# Mutating a nanobody against a (2Fe-2S)-binding protein

The target is a (2Fe-2S)-binding protein from Paracoccaceae.

Target sequence: MIWTELSSAPPLGTVVPGGDLQSGARAVTVTTDAGDFPLLLVMTDDGIKGFVNACPHQFLPLDYRSPHLMSHDGTKLMCSAHGAIFDARTGDGVGGHGLGCSLSPVPLHRTDGQLVIGSRTP

Starting nanobody, numbered sequentially like the target: QVQLVESGGGLVQAGGSLRLSCAASGFTSVIDIQAWYRQAPGKEREWVAAIIVKTGTTKYADSVKGRFTISRDNAKNTVYLQMNSLKPEDTAVYYCYVLSERRYWGQGTQVTVSA

The two are predicted to dock like this:
Amino acid sequence: MIWTELSSAPPLGTVVPGGDLQSGARAVTVTTDAGDFPLLLVMTDDGIKGFVNACPHQFLPLDYRSPHLMSHDGTKLMCSAHGAIFDARTGDGVGGHGLGCSLSPVPLHRTDGQLVIGSRTP
Amino acid sequence: QVQLVESGGGLVQAGGSLRLSCAASGFTSVIDIQAWYRQAPGKEREWVAAIIVKTGTTKYADSVKGRFTISRDNAKNTVYLQMNSLKPEDTAVYYCYVLSERRYWGQGTQVTVSA
Repeated sequence: MIWTELSSAPPLGTVVPGGDLQSGARAVTVTTDAGDFPLLLVMTDDGIKGFVNACPHQFLPLDYRSPHLMSHDGTKLMCSAHGAIFDARTGDGVGGHGLGCSLSPVPLHRTDGQLVIGSRTP
Repeated sequence: QVQLVESGGGLVQAGGSLRLSCAASGFTSVIDIQAWYRQAPGKEREWVAAIIVKTGTTKYADSVKGRFTISRDNAKNTVYLQMNSLKPEDTAVYYCYVLSERRYWGQGTQVTVSA
């Protein structure tokens, strides 16, 4: 699934709530005229990453059963509904029911201290 | 007010077919995903099939691929599950699921497949 396939996908440049995230993962809803987009923010050592908050097999939010999704070392995300394990930086499935699939990345960048939807481009 | 109305469950012999419906109404936000789950007695609820509303992309659990088909009527906001070649292990309560501004669950419809 590509994140723009959801009806609720926000426009590029939309300011994302919860961009003050310091560690771990945070489920947020990005509300625009397009709808209510389910976003998962993840703090990694390579900065904040974004994914659609829907497990690729079952389309349940990763935080369905628990808000605590990250491994102790901060390198993995676990879907709380069925134990699929993903790389926190890339969203690639690396364990459990996550093997052979991936989370859907949402491009994020910072501008003027705000976290926004989209890739930085000239 | 949001409503999910499931129908089409019942008793059927093995090898038979049923078609489930889930009519979604009262939504004030867009619907991103519609899906079916099921729960057999003494088991955890399991995912069966899903459809991405905007694109019509479908996905299926391995246990139902080739036998079940999820489809959607865009005008009615209704999702269907066509269940063919039914087996006794398909016996469960089937739940409609909708992802919109939040998660919504239907109350379920019973499907019973006799030998």

All structures and effects on binding described here come from computation, not from experiment.

1. The first step combines I33S, A50G and E101Y. The nanobody's Ile33 (CDR1) lies against target Leu6 and Phe59, Ala50 (CDR2) against the same Phe59, and Glu101 (CDR3) against target Asp36. Predicted affinity falls sharply, with no reliable binding geometry, so the starting sequence remains the working design. Stripping nonpolar surface from around Phe59 is a plausible cause, though the bulky tyrosine may also contribute.

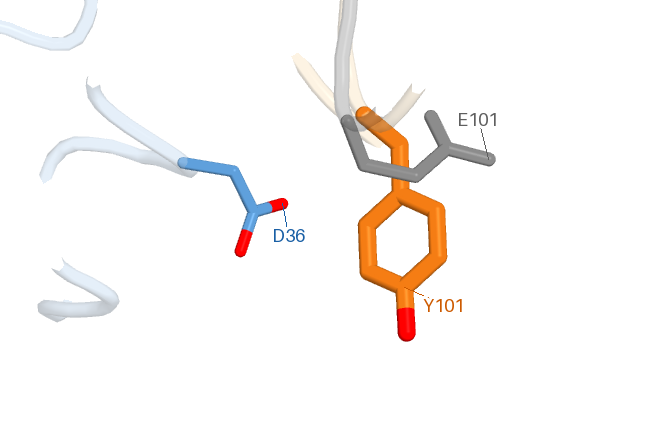
E101Y beside target Asp36, overlaid on the earlier pose, with the old side chain gray, the new one orange and target residues blue. Each close-up shows one of several predicted models, with close polar atoms joined by dashes; a bond that most other predictions lack is treated as absent in the text.

2. S29F and V30F alter CDR1, where Ser29 hydrogen-bonds to target Asp36 and Val30 rests on target Ser7 and Ser8. The modelled interaction gets much weaker, and both mutations are dropped. The nanobody's placement becomes uncertain. Phenylalanine lacks serine's hydroxyl, and adjacent rings may be hard to fit against this polar surface.

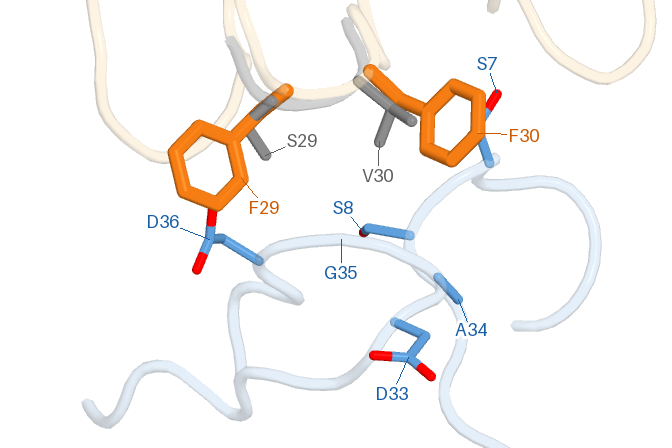
S29F and V30F, overlaid on the earlier pose, near target Ser7, Ser8 and Asp33 to Asp36.

3. Next come V30S, K54H and K59N. Val30 touches target Ser7 and Ser8. In CDR2, Lys54 hydrogen-bonds to the backbone of target Thr4 and lies along Glu5 and Ser7, while the nanobody's Lys59 meets the target's Phe59. The variant comes out far behind in the prediction and is discarded. There is no dependable model of its contacts, but losing the reach and charge of Lys54 near acidic Glu5 could be one cost.

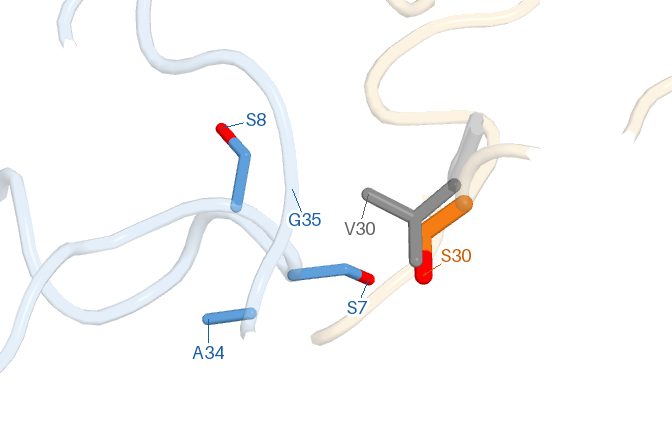
V30S, overlaid on the earlier pose, with target Ser7, Ser8, Ala34 and Gly35.

4. S29P and I33R replace the serine that bonds to target Asp36 and the isoleucine that contacts target Leu6 and Phe59. Predicted affinity falls steeply, leaving the working design unchanged. No convincing complex forms in the model. Arginine would bring charge into a hydrophobic patch, while proline can donate no hydrogen bond, and either could be damaging.

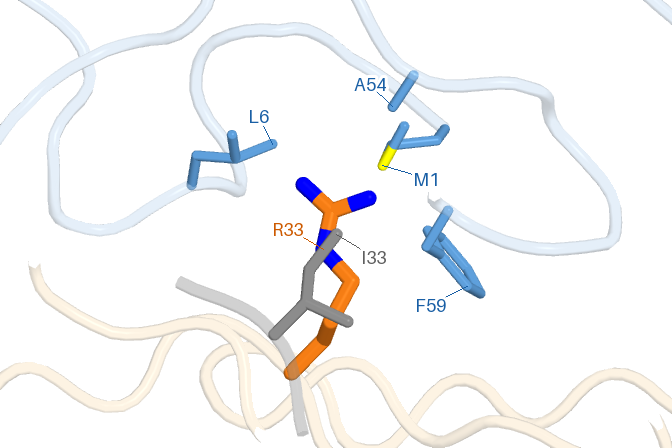
I33R among target Met1, Leu6, Ala54 and Phe59.

5. This step makes A50P, K54D and S100T. Ala50 contacts target Phe59, Lys54 lies along target Thr4, Glu5 and Ser7, and Ser100 in CDR3 only grazes target Asp36. The modelled interaction is far weaker, and the set is rejected. The binding geometry is unresolved. Aspartate may be repelled by Glu5, and proline may distort the nanobody's strand at position 50.

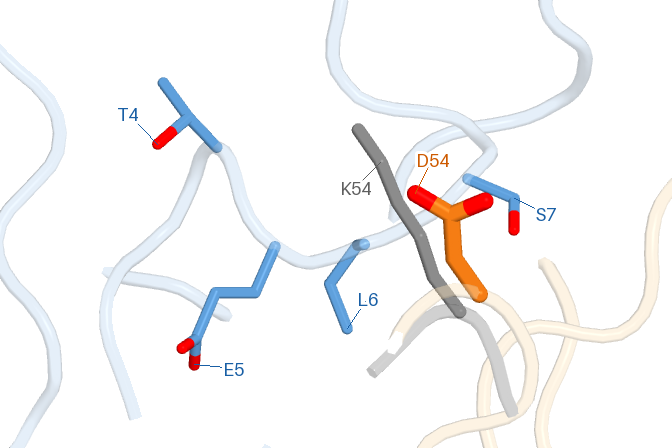
K54D next to target Thr4, Glu5, Leu6 and Ser7.

6. D32N and E101S each exchange an acid for a neutral residue. Asp32 in CDR1 touches target Leu6 and hydrogen-bonds to the backbone of Ser7 and Ser8, as well as to the Ser8 side chain. Glu101 lies against target Asp36. Predicted affinity rises, and this variant becomes the working design. Asn32 keeps the aspartate's contacts, and Ser101 touches target Thr29 as well as Asp36. Nearby, the nanobody's Ser29 now rests on Asp36 and bonds to its backbone, while the backbone of Ile31 bonds to target Ser7. Less negative charge near Asp36 may let CDR1 settle more closely, although the two mutations cannot be credited separately.

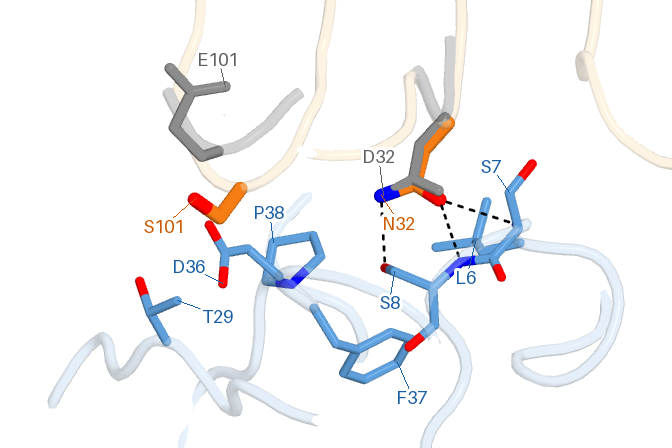
D32N and E101S with target Leu6 to Ser8, Thr29 and Asp36 to Pro38.

7. N32A, T57Y and R103L are tested together. Asn32 bonds to target Ser7 and Ser8, Thr57 in CDR2 brushes target Glu5, and Arg103 in CDR3 lies against target Pro61 and Tyr64. The variant falls far behind in the prediction and is set aside. Its position on the target is unclear. Alanine cannot make asparagine's side-chain hydrogen bonds, which offers one explanation, though the other mutations are not cleared.

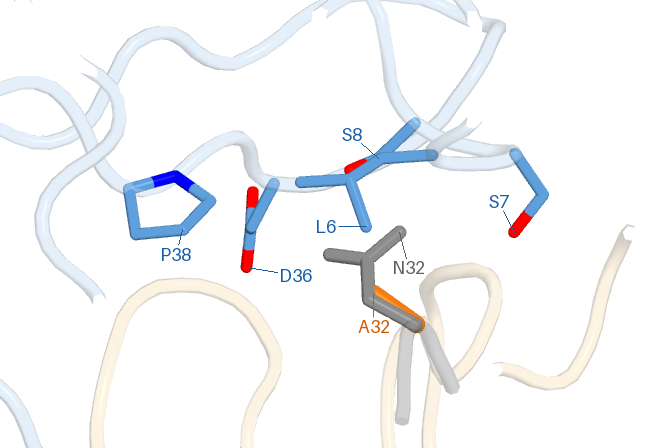
N32A near target Leu6, Ser7, Ser8, Asp36 and Pro38.

8. The mutations here are N32Y, L99F and S101E. Asn32 sits against target Leu6 to Ser8, Leu99 in CDR3 touches target Pro61, and Ser101 meets target Thr29 and Asp36. Predicted affinity falls heavily, and none is kept. The model offers no trustworthy contacts. Tyrosine is probably too large to reproduce the bonds of Asn32, and glutamate returns a negative charge to the vicinity of Asp36.

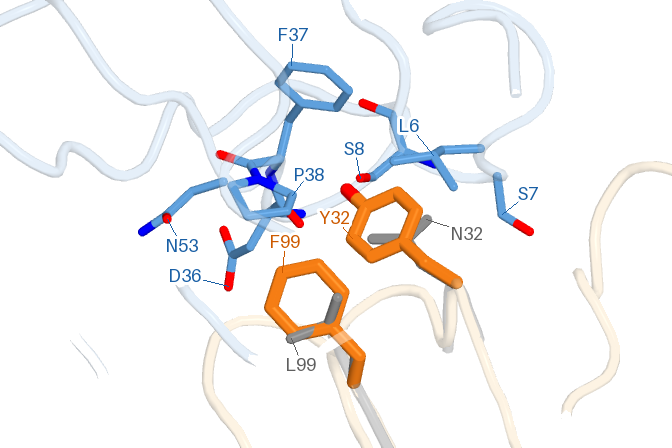
N32Y and L99F, overlaid on the earlier pose, with target Leu6 to Ser8, Asp36 to Pro38 and Asn53.

9. N32Y is now paired with Y97N. Asn32 bonds to target Ser7 and Ser8, while Tyr97 in CDR3 bonds to the backbone of target Phe59 and leans on Phe59 and Leu60. The modelled interaction again gets much weaker, so the working design stands. No stable placement is found. The pair may disturb both parts of the interface at once, since asparagine at 97 has neither tyrosine's reach nor its broad nonpolar face.

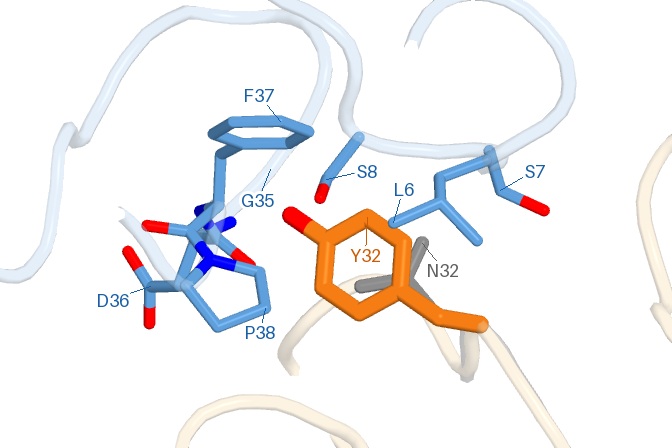
N32Y, overlaid on the earlier pose, beside target Leu6 to Ser8 and Gly35 to Pro38.

10. This step introduces V30P, S100T and S101A. Val30 rests on target Ser7 and Ser8, Ser100 is in marginal contact with target Asp36 and Pro38, and Ser101 touches target Thr29 and Asp36. The variant comes out ahead in the prediction, and all three mutations enter the working design. Pro30 contacts target Ala34 and Gly35 instead, Thr100 stays peripheral, and Ala101 adds a contact with Pro38. Proline may steady CDR1, and a methyl group may suit the nonpolar ring of Pro38, but their shares are unknown. S100T also appeared in step 5, which shows how little a combined result says about one member.

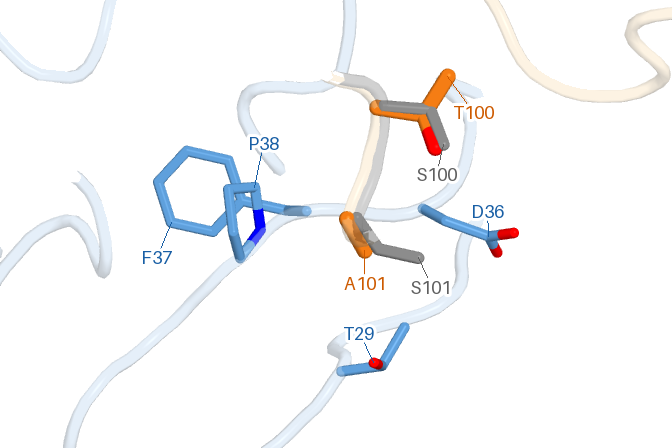
S100T and S101A facing target Thr29, Asp36, Phe37 and Pro38.

11. S29L, N32E and Y97L change residues that hydrogen-bond to the target's backbone: Ser29 at Asp36, Asn32 at Ser7 and Ser8, and Tyr97 at Phe59. Predicted affinity falls by a wide margin, and the variant is dropped. Its docking is too uncertain to interpret in detail. Leucine side chains cannot hydrogen-bond, and glutamate may be too long for a site that accepts aspartate or asparagine.

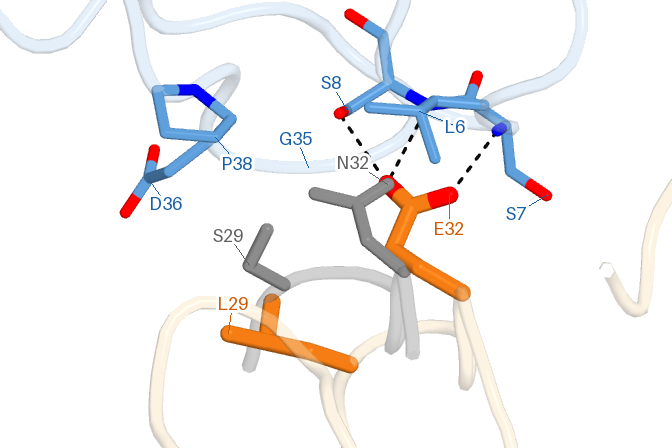
N32E and S29L with target Leu6 to Ser8, Gly35, Asp36 and Pro38.

12. S29P, N32G and L99E follow. Ser29 bonds to target Asp36, Asn32 to target Ser7 and Ser8, and Leu99 touches target Pro61. The modelled interaction becomes far weaker, and the working design is retained. No credible arrangement emerges. The CDR1 mutations remove hydrogen-bonding side chains, and glutamate sets a charge against a nonpolar ring, so several causes are possible.

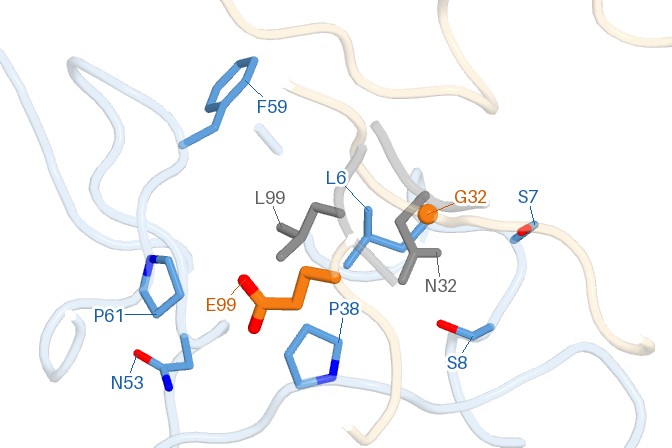
N32G and L99E near target Leu6 to Ser8, Pro38, Asn53, Phe59 and Pro61.

13. R103A alone shortens the CDR3 residue lying against target Pro61 and Tyr64. Predicted affinity rises, and the mutation is carried forward. Ala103 still touches both residues, although the nanobody's framework Trp47 loses contact with target His57. The contacts do not explain the gain. Perhaps a methyl group suffices here, without the cost of confining a long, charged chain. Leucine at this position was tried only alongside other mutations, so its own effect is unknown.

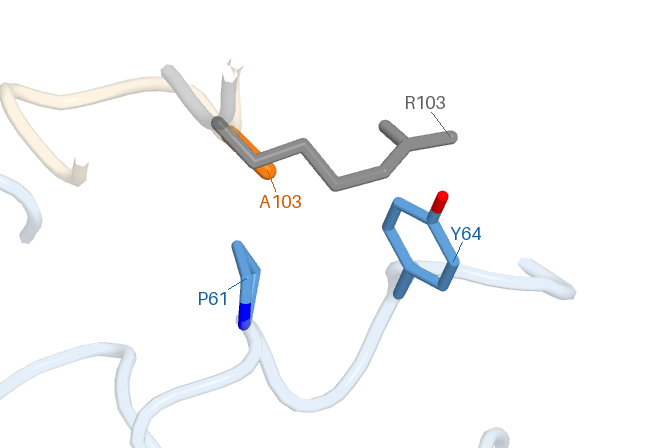
R103A against target Pro61 and Tyr64.

14. S29Y, I52Y and T55Y install tyrosines. Ser29 bonds to the backbone of target Asp36, while in CDR2 Ile52 contacts target Met1 and Glu5, and Thr55 also contacts Glu5. The variant comes out behind in the prediction and is not adopted. Tyr29 moves to target Asp33 and Gly35, Tyr52 meets Met1, Leu6 and Phe59, and Tyr55 stays on Glu5. The nanobody's Asn32 gains a bond to the Asp36 backbone, but Pro30 leaves target Ala34. The added ring contacts apparently fail to repay the lost Ser29 bond and the rearrangement of CDR1.

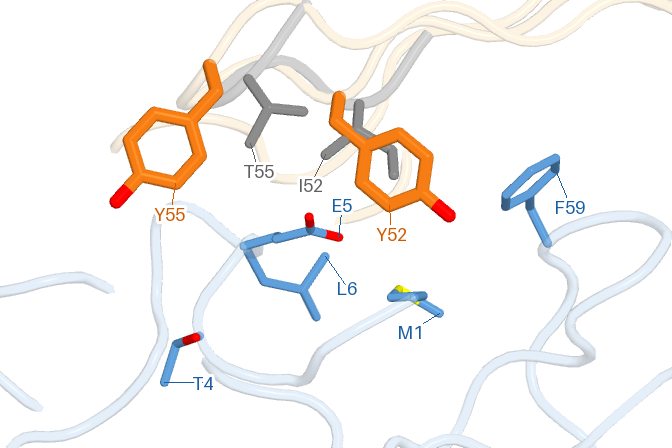
I52Y and T55Y with target Met1, Thr4, Glu5, Leu6 and Phe59.

15. A101R lengthens the CDR3 residue that touches target Thr29, Asp36 and Pro38. The modelled interaction gets weaker, so alanine stays. Arg101 keeps Thr29 and Asp36 but loses Pro38, and no salt bridge to Asp36 appears. Together with the earlier improvements that included serine and alanine, this suggests that small size matters more here than complementary charge.

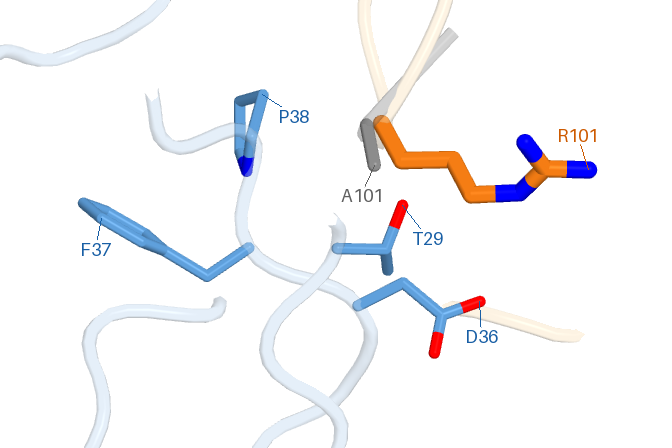
A101R beside target Thr29, Asp36, Phe37 and Pro38.

16. I52L swaps the CDR2 isoleucine on target Met1 and Glu5 for its isomer. Predicted affinity is essentially unchanged, and the working design keeps Ile52. Leucine touches the same residues, so the site seems indifferent to where an aliphatic chain of this size branches.

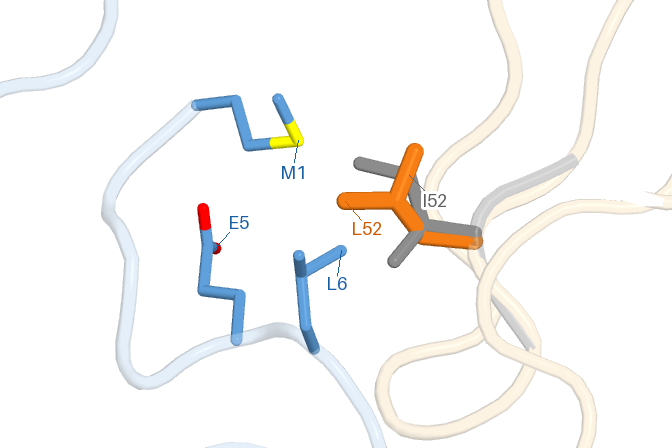
I52L with target Met1, Glu5 and Leu6.

17. K59V and L99Y change the nanobody's Lys59, which lies on the target's Phe59, and Leu99, which lies on target Pro61. The variant comes out about level in the prediction and is not taken up. Val59 preserves the phenylalanine contact. Tyr99 keeps Pro61, adds target Pro38 and bonds to the backbone of target Asn53. The nanobody's Trp47 regains target His57, while Ala103 loses Pro61. Gains and losses may cancel, so added contacts need not mean higher predicted affinity.

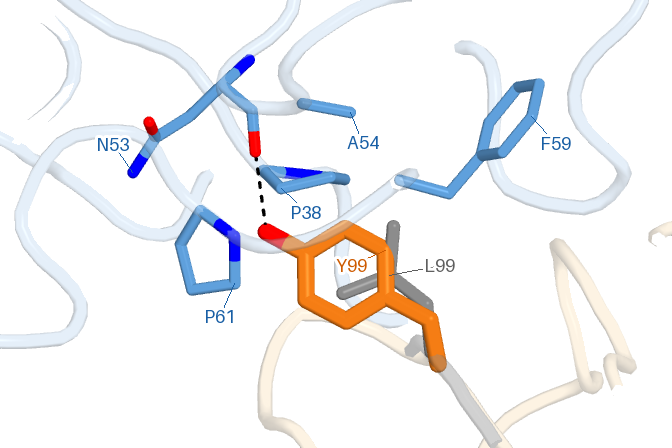
L99Y among target Pro38, Asn53, Ala54, Phe59 and Pro61.

The best design overall is the one from step 13, which differs from the start by V30P, D32N, S100T, E101A and R103A. Its predicted affinity is far higher than the starting nanobody's, and its interface is modelled with confidence.

Final sequence: QVQLVESGGGLVQAGGSLRLSCAASGFTSPINIQAWYRQAPGKEREWVAAIIVKTGTTKYADSVKGRFTISRDNAKNTVYLQMNSLKPEDTAVYYCYVLTARAYWGQGTQVTVSA

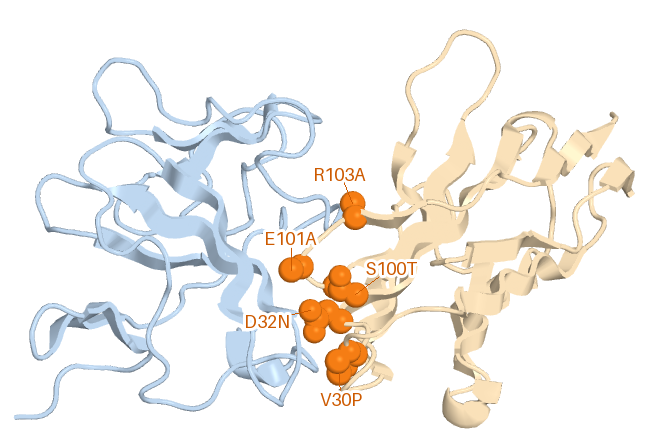
The final complex, with the target pale blue, the nanobody pale orange and the side chains that differ from the start as orange spheres.

On this target, the predictions favor a nonpolar and aromatic surface over the loop from Gln58 to Tyr64. The nanobody's Ile33, Trp47, Ala50, Lys59 and Tyr97 surround target Phe59, and its Tyr37, Tyr97 and Trp105 cover Leu60. Those two tyrosines also bond to the loop's backbone, and Trp105 bonds to Tyr64. Nanobody position 99 covers target Pro61 with leucine, or with tyrosine when paired with Val59.

Toward the target's N-terminus and Asp36, the predictions favor well-placed hydrogen bonds: serine at nanobody position 29, asparagine at 32 and lysine at 54, supported by proline at 30 and isoleucine or leucine at 52. Small, uncharged residues are preferred at 101 and 103, where single mutations put alanine ahead of arginine.

The predictions argue against long, charged side chains at 101 and 103. They also disfavor bulky residues at 29 and 32, removal of those positions' hydrogen-bonding groups, polar replacements for Ile33 or Tyr97, and an acid at 54, although these warnings rest on mutations tested only in combination.